Substitutions in a minibinder against bacterial chorismate mutase

The target is a bacterial chorismate mutase, with the sequence: MAPAVRALRGATTVDVDTPEHIQDRVLALLDTLVERNDVHHDDLISILFTATEDVVSTFPATAARARGLGDVPLICARELSIEGGTPMCIRVLVHLTTERTRDQLHHVYLEGARHLRDDLPS

The starting design is a 65-residue minibinder, with the sequence: GLGIVAIYDENGKISYETIKKIYEAEKKNLEESDEEDYEEDLQIFEVIEEVYLKMKAEEEEENNS

The predicted pose of the binder on its target:
């Protein structure tokens, strides 16, 4: 069965705009995505981070380097937001190759972003 | 609007080769998308595509003019 290109989505929030706290929260998000989806490093294509305007002290992508993902294309964007969005929010979009179907992929929403989980009724 | 201010890698502005890989990956993701997540994937794709097209135009100016 041939692998297909898929995307994993996730989000978290930070309580304070400091590099250490941002890194801690982004690492938790990435680790959870990797664990929930059995992600292998060689299958990663790219990682896109977005951060709301109130998160400015560091790039979220720095956390990915701390996990040894620095050889993966890493992008940070600002104002990639859905209107009415959660403040102090960092989102991630991971592109990968996988044999999993979309139903077998698990998106991850942590901290103040838990209400963004698209598999829960409102 | 789209509200995109800037896209960077952690060392500076992203290269054309990097945004191209991301664009192609999201485009392939959309080709195999079923109706469940299509609208969210399309919103993400439109953002990525806008950046890609801007950087592609810069690359074409270097090669064609």
């Amino acid at each position: 069965m041939a692998p297909a290109v898929r995307a994993l989505r996730g989000a978290t929030t930070v309580d304070v705009d400091t590099p250490e706290h941002i890194q801690d929260r982004v690492l938790a998000l990435l680790d959870t995505l990797v664990e929930r989806n059995d992600v292998h490093h060689d299958d990663l294509i790219s990682i896109l981070f977005t951060a709301t305007e109130d998160v400015v002290s560091t790039f979220p992508a720095t956390a990915a380097r701390a996990r040894g993902l620095g050889d993966v294309p890493l992008i940070c964007a600002r104002e990639l937001s859905i209107e009415g969005g959660t403040p102090m929010c960092i989102r991630v979009l991971v592109h990968l190759t996988t044999e999993r179907t979309r139903d077998q992929l698990h998106h991850v929403y942590l901290e103040g972003a838990r209400h963004l989980r698209d598999d829960l009724p409102s | 609007g789209l509200g995109i201010v800037a896209i960077y890698d952690e060392n500076g502005k992203i290269s054309y080769e990097t945004i191209k890989k991301i664009y192609e990956a999201e485009k392939k993701n959309l080709e195999e998308s079923d109706e469940e997540d299509y609208e969210e994937d399309l919103q993400i794709f439109e953002v990525i595509e806008e950046v890609y097209l801007k950087m592609k135009a810069e690359e074409e100016e270097e090669n064609n003019s």

The site lies mostly on the target's β-strands and neighbouring loops. It includes the stretch from G70 to L80, nonpolar residues such as I45, L48, F59 and L93, the histidine H95, and the arginines R6, R9, R65 and R102. All contacts and outcomes here are computed from predicted structures of the interface, and none is measured. Each round makes one or more substitutions in the binder, starting from the best design so far, and is compared with that design.

Round 1 tries E32Y in the binder's first helix. The starting design has no reliable placement on the target, so E32 has no assignable partners. The substitution is predicted to leave binding about the same. With an aromatic ring in place of the acid, the placement remains uncertain, and the change is dropped.

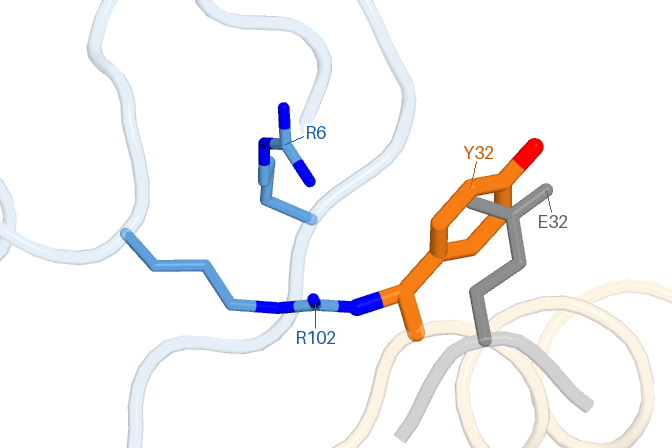
E32Y near target R6 and R102, with the old binder laid onto the new pose, the old side chain gray, the new one orange and target residues blue. Here and below, any dashes link polar atoms that lie close in one sampled model; the text goes by what most predictions agree on, which may be fewer bonds.

Round 2 makes K28V/S33D, in the first helix and the loop after it, where neither original residue has a defined contact. Predicted binding hardly moves. The binder is now more negative but still has no settled position, and the pair is not kept.

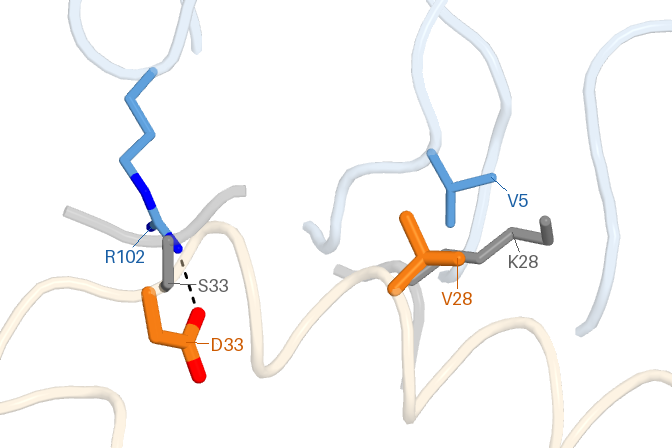
K28V/S33D, shown with target V5 and R102.

Round 3 changes both helices with A25K/D37V, again at residues whose partners cannot be assigned. The pair is predicted to diminish binding and is discarded. Adding a positive charge and removing a negative one may suit an arginine-rich site poorly, but there are no dependable contacts to confirm this or to single out either substitution.

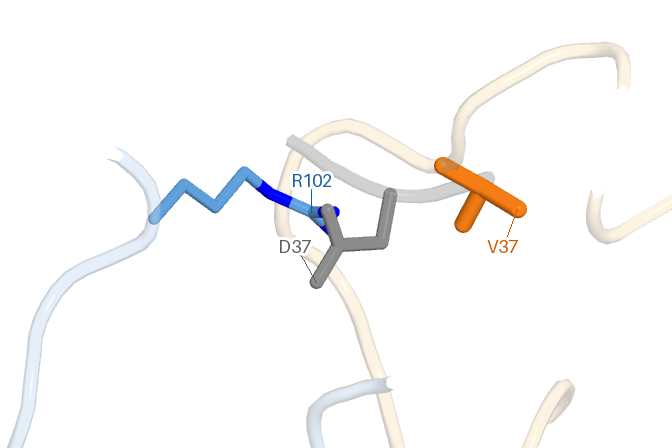
D37V near target R102, with the old binder laid onto the new pose.

Round 4 tries I4V, trimming a carbon from a residue near the binder's N-terminus that has no established contact. Binding is predicted to stay much as it is. The placement is still unresolved, and isoleucine stays.

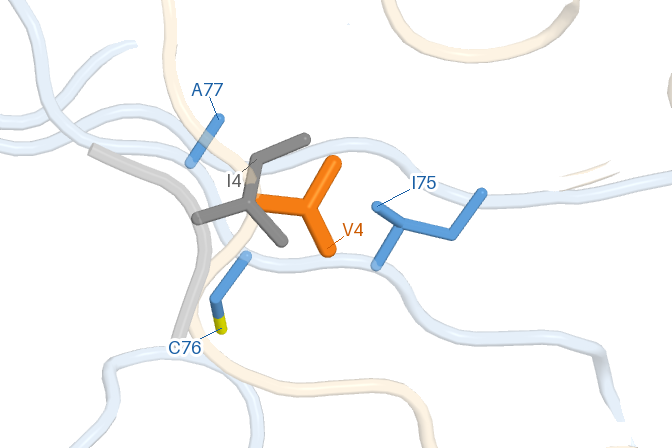
I4V near target I75, C76 and A77, with the old binder laid onto the new pose.

Round 5 takes S33D alone, at the loop serine with no known partner. As in round 2, predicted binding is essentially unchanged. An extra acid here seems insufficient to locate the binder on the target, and it is not kept.

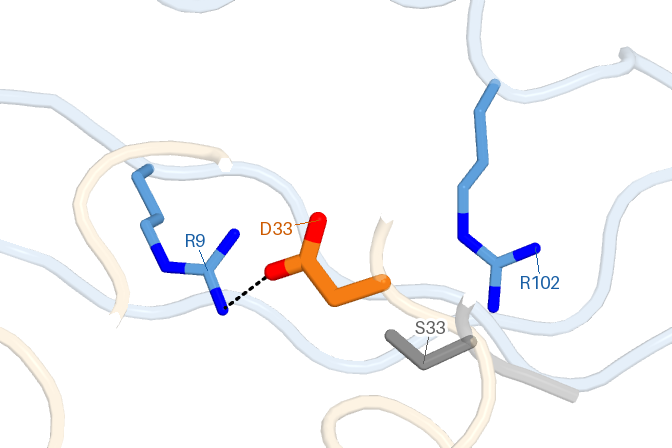
S33D, shown with target R9 and R102.

Round 6 spreads E10D/K21Q/V47L over a loop and both helices, at positions without defined contacts. The set makes no appreciable difference to predicted binding. The model still cannot place the binder with confidence, and all three are dropped.

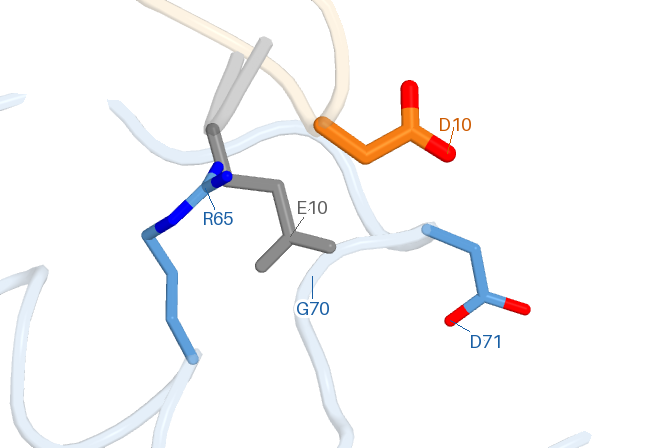
E10D near target R65, G70 and D71, with the old binder laid onto the new pose.

Round 7 tries S33T, adding a methyl group to the loop serine, whose partners are still unknown. Predicted binding stays level. Threonine, like aspartate, gives no dependable pose, so the starting sequence remains the best design so far.

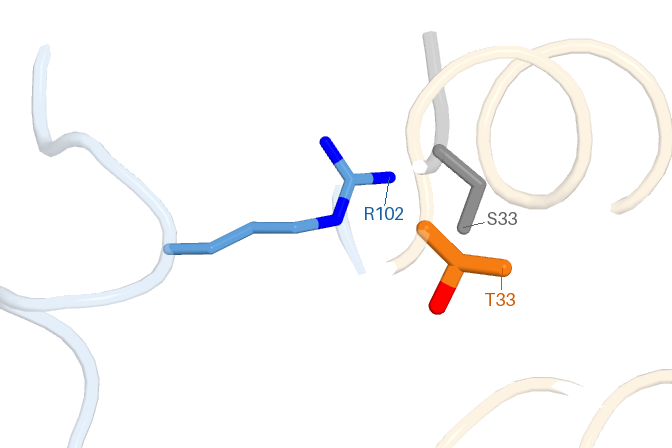
S33T, shown with target R102.

Round 8 makes Y8R/G12S/E40D, two substitutions in the loop before the first helix and one in the second helix. None of the old residues has an assignable contact. The set is predicted to boost binding and is carried forward.

The binder now has a defined position. Its R8 grazes target C76, its S12 rests against target L74, and its D40 forms a salt bridge with target R9, although it also lies near the like charge of target D118. Holding the target through both a loop and a helix may be what settles the pose, but no single substitution can be given the credit.

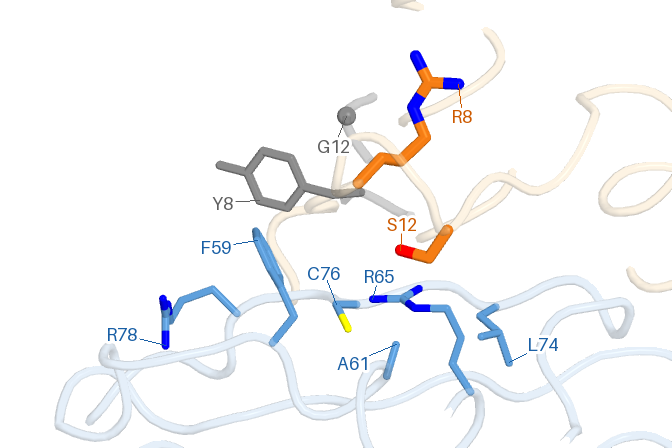
Y8R/G12S, shown with target F59, R65, L74, C76 and R78.

Round 9 tries K13N in the same binder loop, where the lysine only brushes target P73 and L74. This is predicted to boost binding, and the variant becomes the best design so far.

Binder N13 lies against target P73 and hydrogen bonds to the backbone of target L74 through both its own backbone and its side chain. Elsewhere, binder N11 gains a backbone hydrogen bond to target R65, and binder N29 gains hydrogen bonds to target R6 and R102. A short amide probably fastens onto exposed backbone more readily than a long, flexible lysine, and may help seat the rest of the binder.

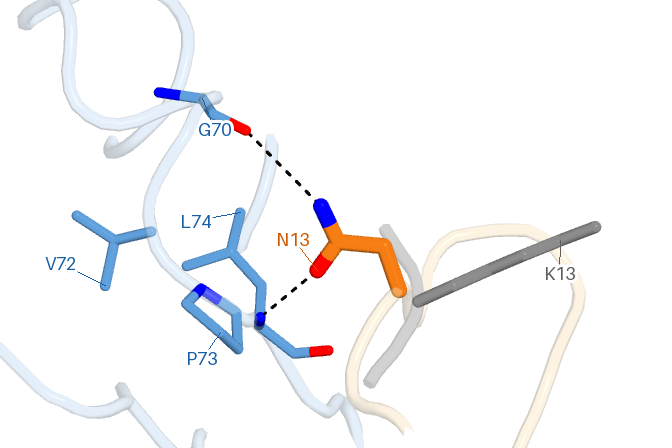
K13N, shown with target G70, V72, P73 and L74.

Round 10 makes D9S/E26V/V51F. Binder D9 sits against target F59, binder E26 touches and hydrogen bonds to target H95, and binder V51 just reaches target I75. The set is predicted to diminish binding sharply and is rejected. The binder loses its defined placement. Removal of the bond to H95, loss of negative charge or crowding by phenylalanine could each contribute, and this round cannot separate them.

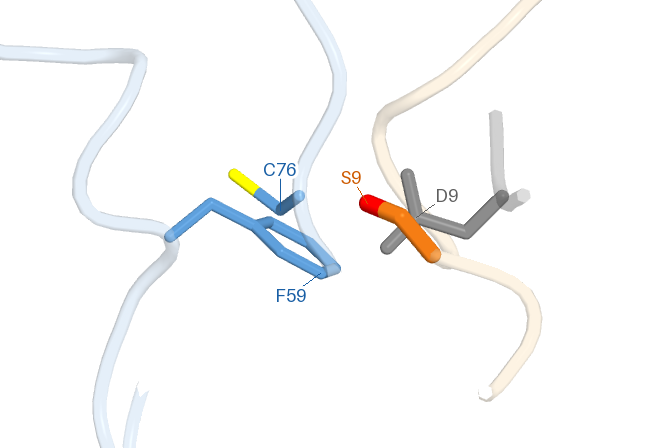
D9S, shown with target F59 and C76.

Round 11 makes I14M/I44D. Binder I14, in the loop, contacts target P73 and I75, while binder I44, in the second helix, lies against target A7, R9 and L93. The pair is predicted to boost binding, and both are carried forward.

Binder M14 now rests on target S46 and I75. Binder D44 still touches target R9 and L93 and adds a salt bridge to R9. Binder D9 also gains a salt bridge with target R65 and contact with C76, and binder S12 moves its hydrogen bond from the backbone of target C76 to that of L74. Binder I4 loses contact with target T50, and binder N29 loses a hydrogen bond to the backbone of target V5. Better pairing of acids with arginines is a plausible reason for the gain, though the flexible methionine may matter too.

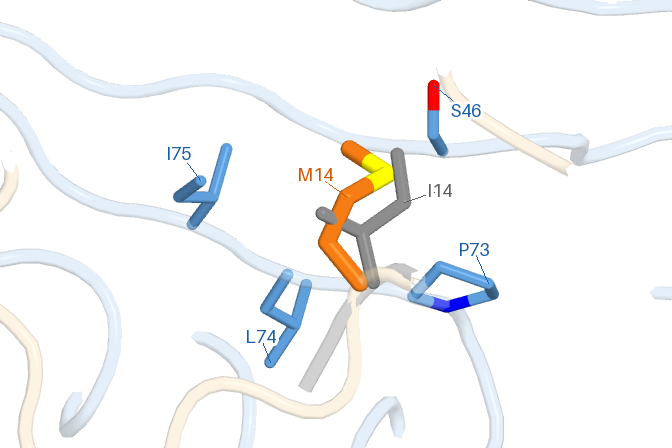
I14M, shown with target S46, P73, L74 and I75.

Round 12 tries N13V. The binder's asparagine at this stage touches target P73 and hydrogen bonds to the backbone of target G70, V72 and L74. Valine is predicted to diminish binding, so asparagine stays.

Binder V13 makes only glancing contact with target P73 and L74. Binder M14 picks up target P73, while binder D9 loses target C76. Valine's side chain cannot form hydrogen bonds, which supports the inference from round 9 that this position depends on a polar group fitted to the target's backbone.

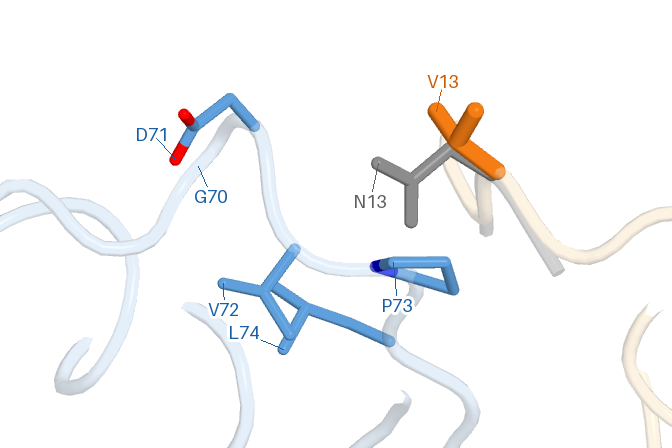
N13V, shown with target G70, V72, P73 and L74.

Round 13 tries I22V in the first helix, where the isoleucine leans on target I45 and H95. Predicted binding is about the same, and I22 is retained. Valine keeps the contact with H95 and gives up I45, suggesting that the extra reach contributes little.

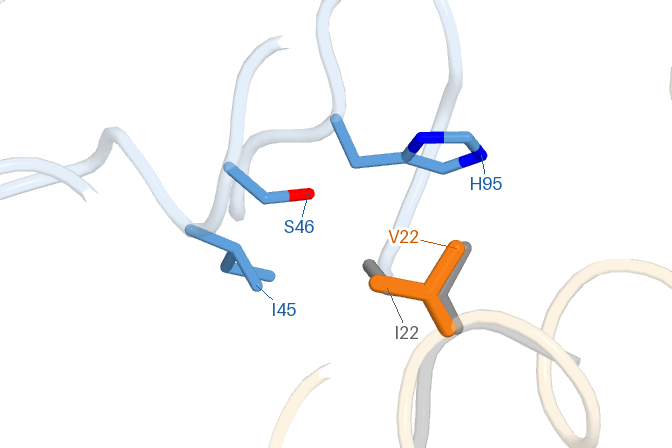
I22V, shown with target I45, S46 and H95.

Round 14 tries I48S in the second helix, where the isoleucine sits against target L93 and H95. The substitution is predicted to diminish binding greatly and is discarded. The binder can no longer be placed reliably. This isoleucine is probably a hydrophobic anchor on the target's sheet, covering a surface that a small, polar serine cannot, and it may also support the packing of the binder's own helices.

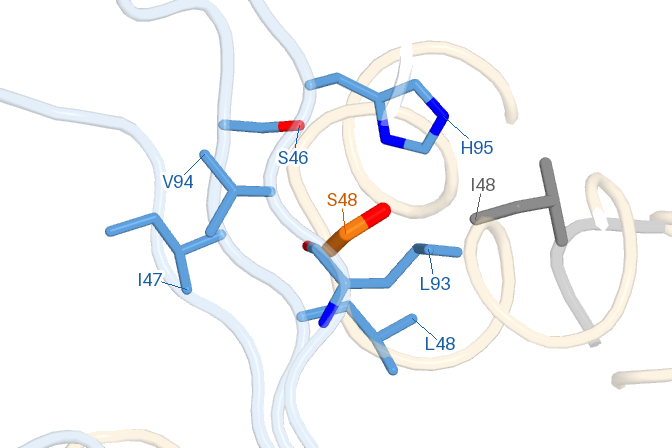
I48S near target L48, L93 and H95, with the variant laid onto the earlier design's pose.

Round 15 makes N11E/I22V/E49K. Binder N11 hydrogen bonds through its backbone to target R65, binder I22 touches target I45 and H95, and binder E49 has no consistent partner. Together they have little effect on predicted binding and are not kept.

Binder E11 preserves the backbone bond and adds contact with target F59, V22 again keeps only target H95, and K49 finds no lasting partner either. The tolerance makes chemical sense, since a backbone bond can survive a change of side chain.

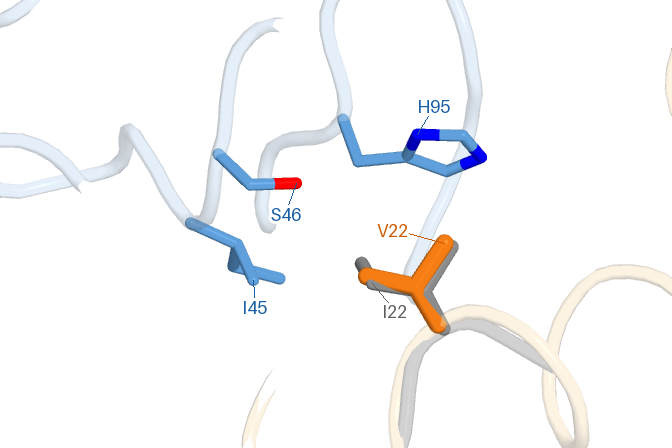
I22V, drawn with target I45, S46 and H95.

Round 16 tries V5S in the binder's short strand, where the valine lightly touches target R78. Binding is predicted to hold steady, and valine stays. Binder S5 pairs its backbone with that of target R78, while binder M14 gains target P73 and binder D9 loses target C76. These small shifts may offset one another, or the side chain here may matter little.

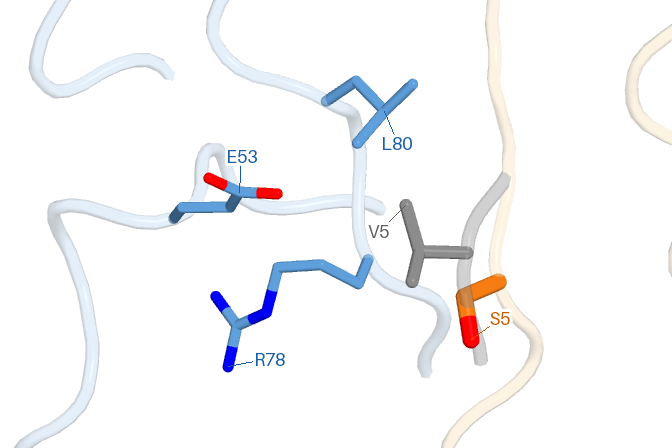
V5S, shown with target E53, R78 and L80.

Round 17 makes E10W/I22S/I48F. Binder E10 skims target F59, binder I22 contacts target I45 and H95, and binder I48 contacts target L93 and H95. The combination is predicted to diminish binding severely and is rejected.

Binder W10 finds no steady partner, S22 only grazes target I45, S46 and H95, and F48 keeps target H95 but loses L93. Contact with target P73 passes from binder N13 to M14. Disrupted hydrophobic packing around target H95 is a likely cause, consistent with round 14, although none of these substitutions is tested alone.

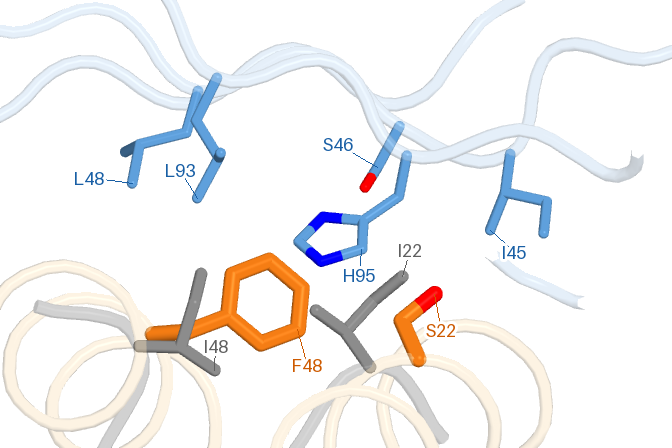
I22S/I48F, shown with target I45, S46, L48, L93 and H95.

Round 18 tries R8I, at a binder loop residue that makes only light contact with target F59, C76 and R78. It is predicted to boost binding and is carried forward.

Binder I8 nestles against target F59, C76, A77 and R78, and its backbone hydrogen bonds to that of C76. A β-branched, nonpolar side chain probably suits both this largely hydrophobic patch and the extended shape needed to pair with a strand. Removing a positive charge beside target R78 may help as well.

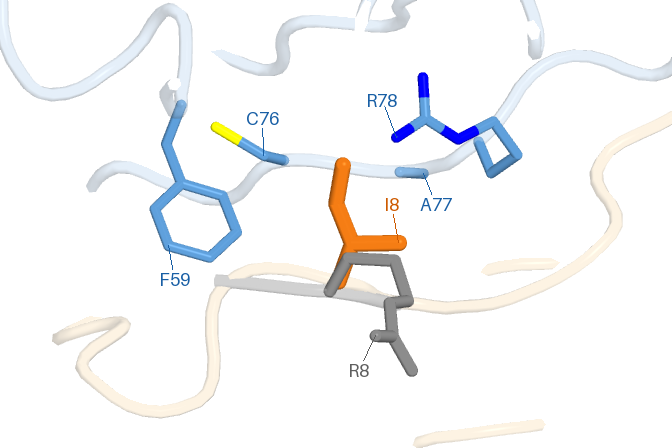
R8I, shown with target F59, C76, A77 and R78.

Round 19 makes I8R/N11D. Binder I8 holds the patch formed by target F59 and C76 to R78, and binder N11 has its backbone bond to target R65. The pair is predicted to diminish binding and is dropped.

Binder R8 keeps only target F59, losing the backbone bond to C76, and binder D11 scarcely reaches target R65. Given round 18, the return of arginine probably explains at least part of the decline, while the share due to N11D is unknown.

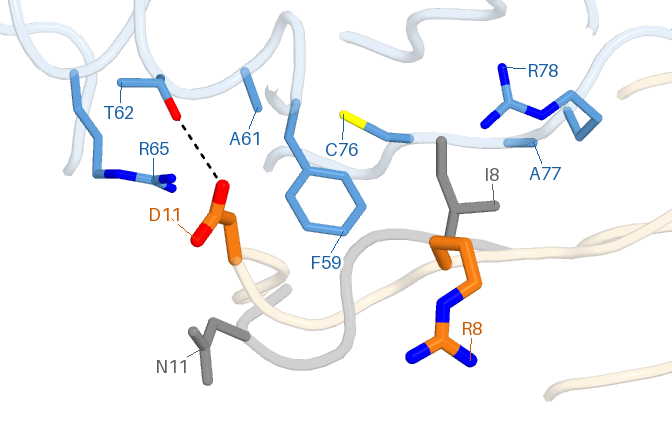
I8R/N11D, shown with target F59, R65, C76, A77 and R78.

The best design overall comes from round 18. It carries Y8I/G12S/K13N/I14M/E40D/I44D, which together are predicted to boost binding greatly over the start, and its interface is modelled with confidence.

Its sequence is: GLGIVAIIDENSNMSYETIKKIYEAEKKNLEESDEEDYEDDLQDFEVIEEVYLKMKAEEEEENNS

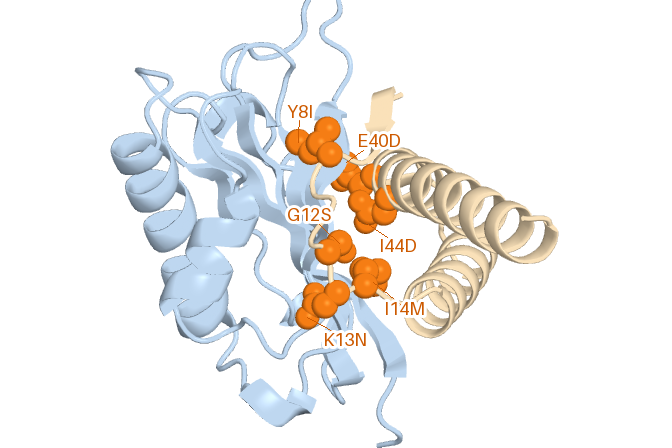
The whole final complex, with the target pale blue, the binder pale orange and the side chains that differ from the start as orange spheres.

The predictions favor a binder that follows the target's backbone from G70 to L80. Binder residues 3, 5, 6 and 8 make main-chain hydrogen bonds along target L80, R78 and C76. Position 8 does best with a branched hydrophobic side chain, isoleucine, against target F59 and C76 to R78. Position 13 does best with asparagine, whose short amide reaches the backbone of target G70, V72 and L74. Single substitutions support both preferences. Binder S12 and M14 also lie on target I75, but each enters as part of a group, so its own value is less certain.

On the helices, the predictions favor aliphatic packing bordered by acids. Binder I48 covers target L93 and H95, and position 22 accepts isoleucine or valine beside H95, to which binder E26 also hydrogen bonds. Binder D40, D41 and D44 pair with target R9, binder D37 and D41 with target R102, and binder D9 with target R65, although no round isolates these salt bridges.

The clearest things to avoid, by these predictions, are serine at binder position 48, lysine or valine at 13, and arginine at 8. Combinations that remove the acids at 9, 26 or 37, or that put serine at 22 with phenylalanine at 48, also fare poorly. Positions 5 and 49 tolerate the substitutions tried, with no clear change in predicted binding.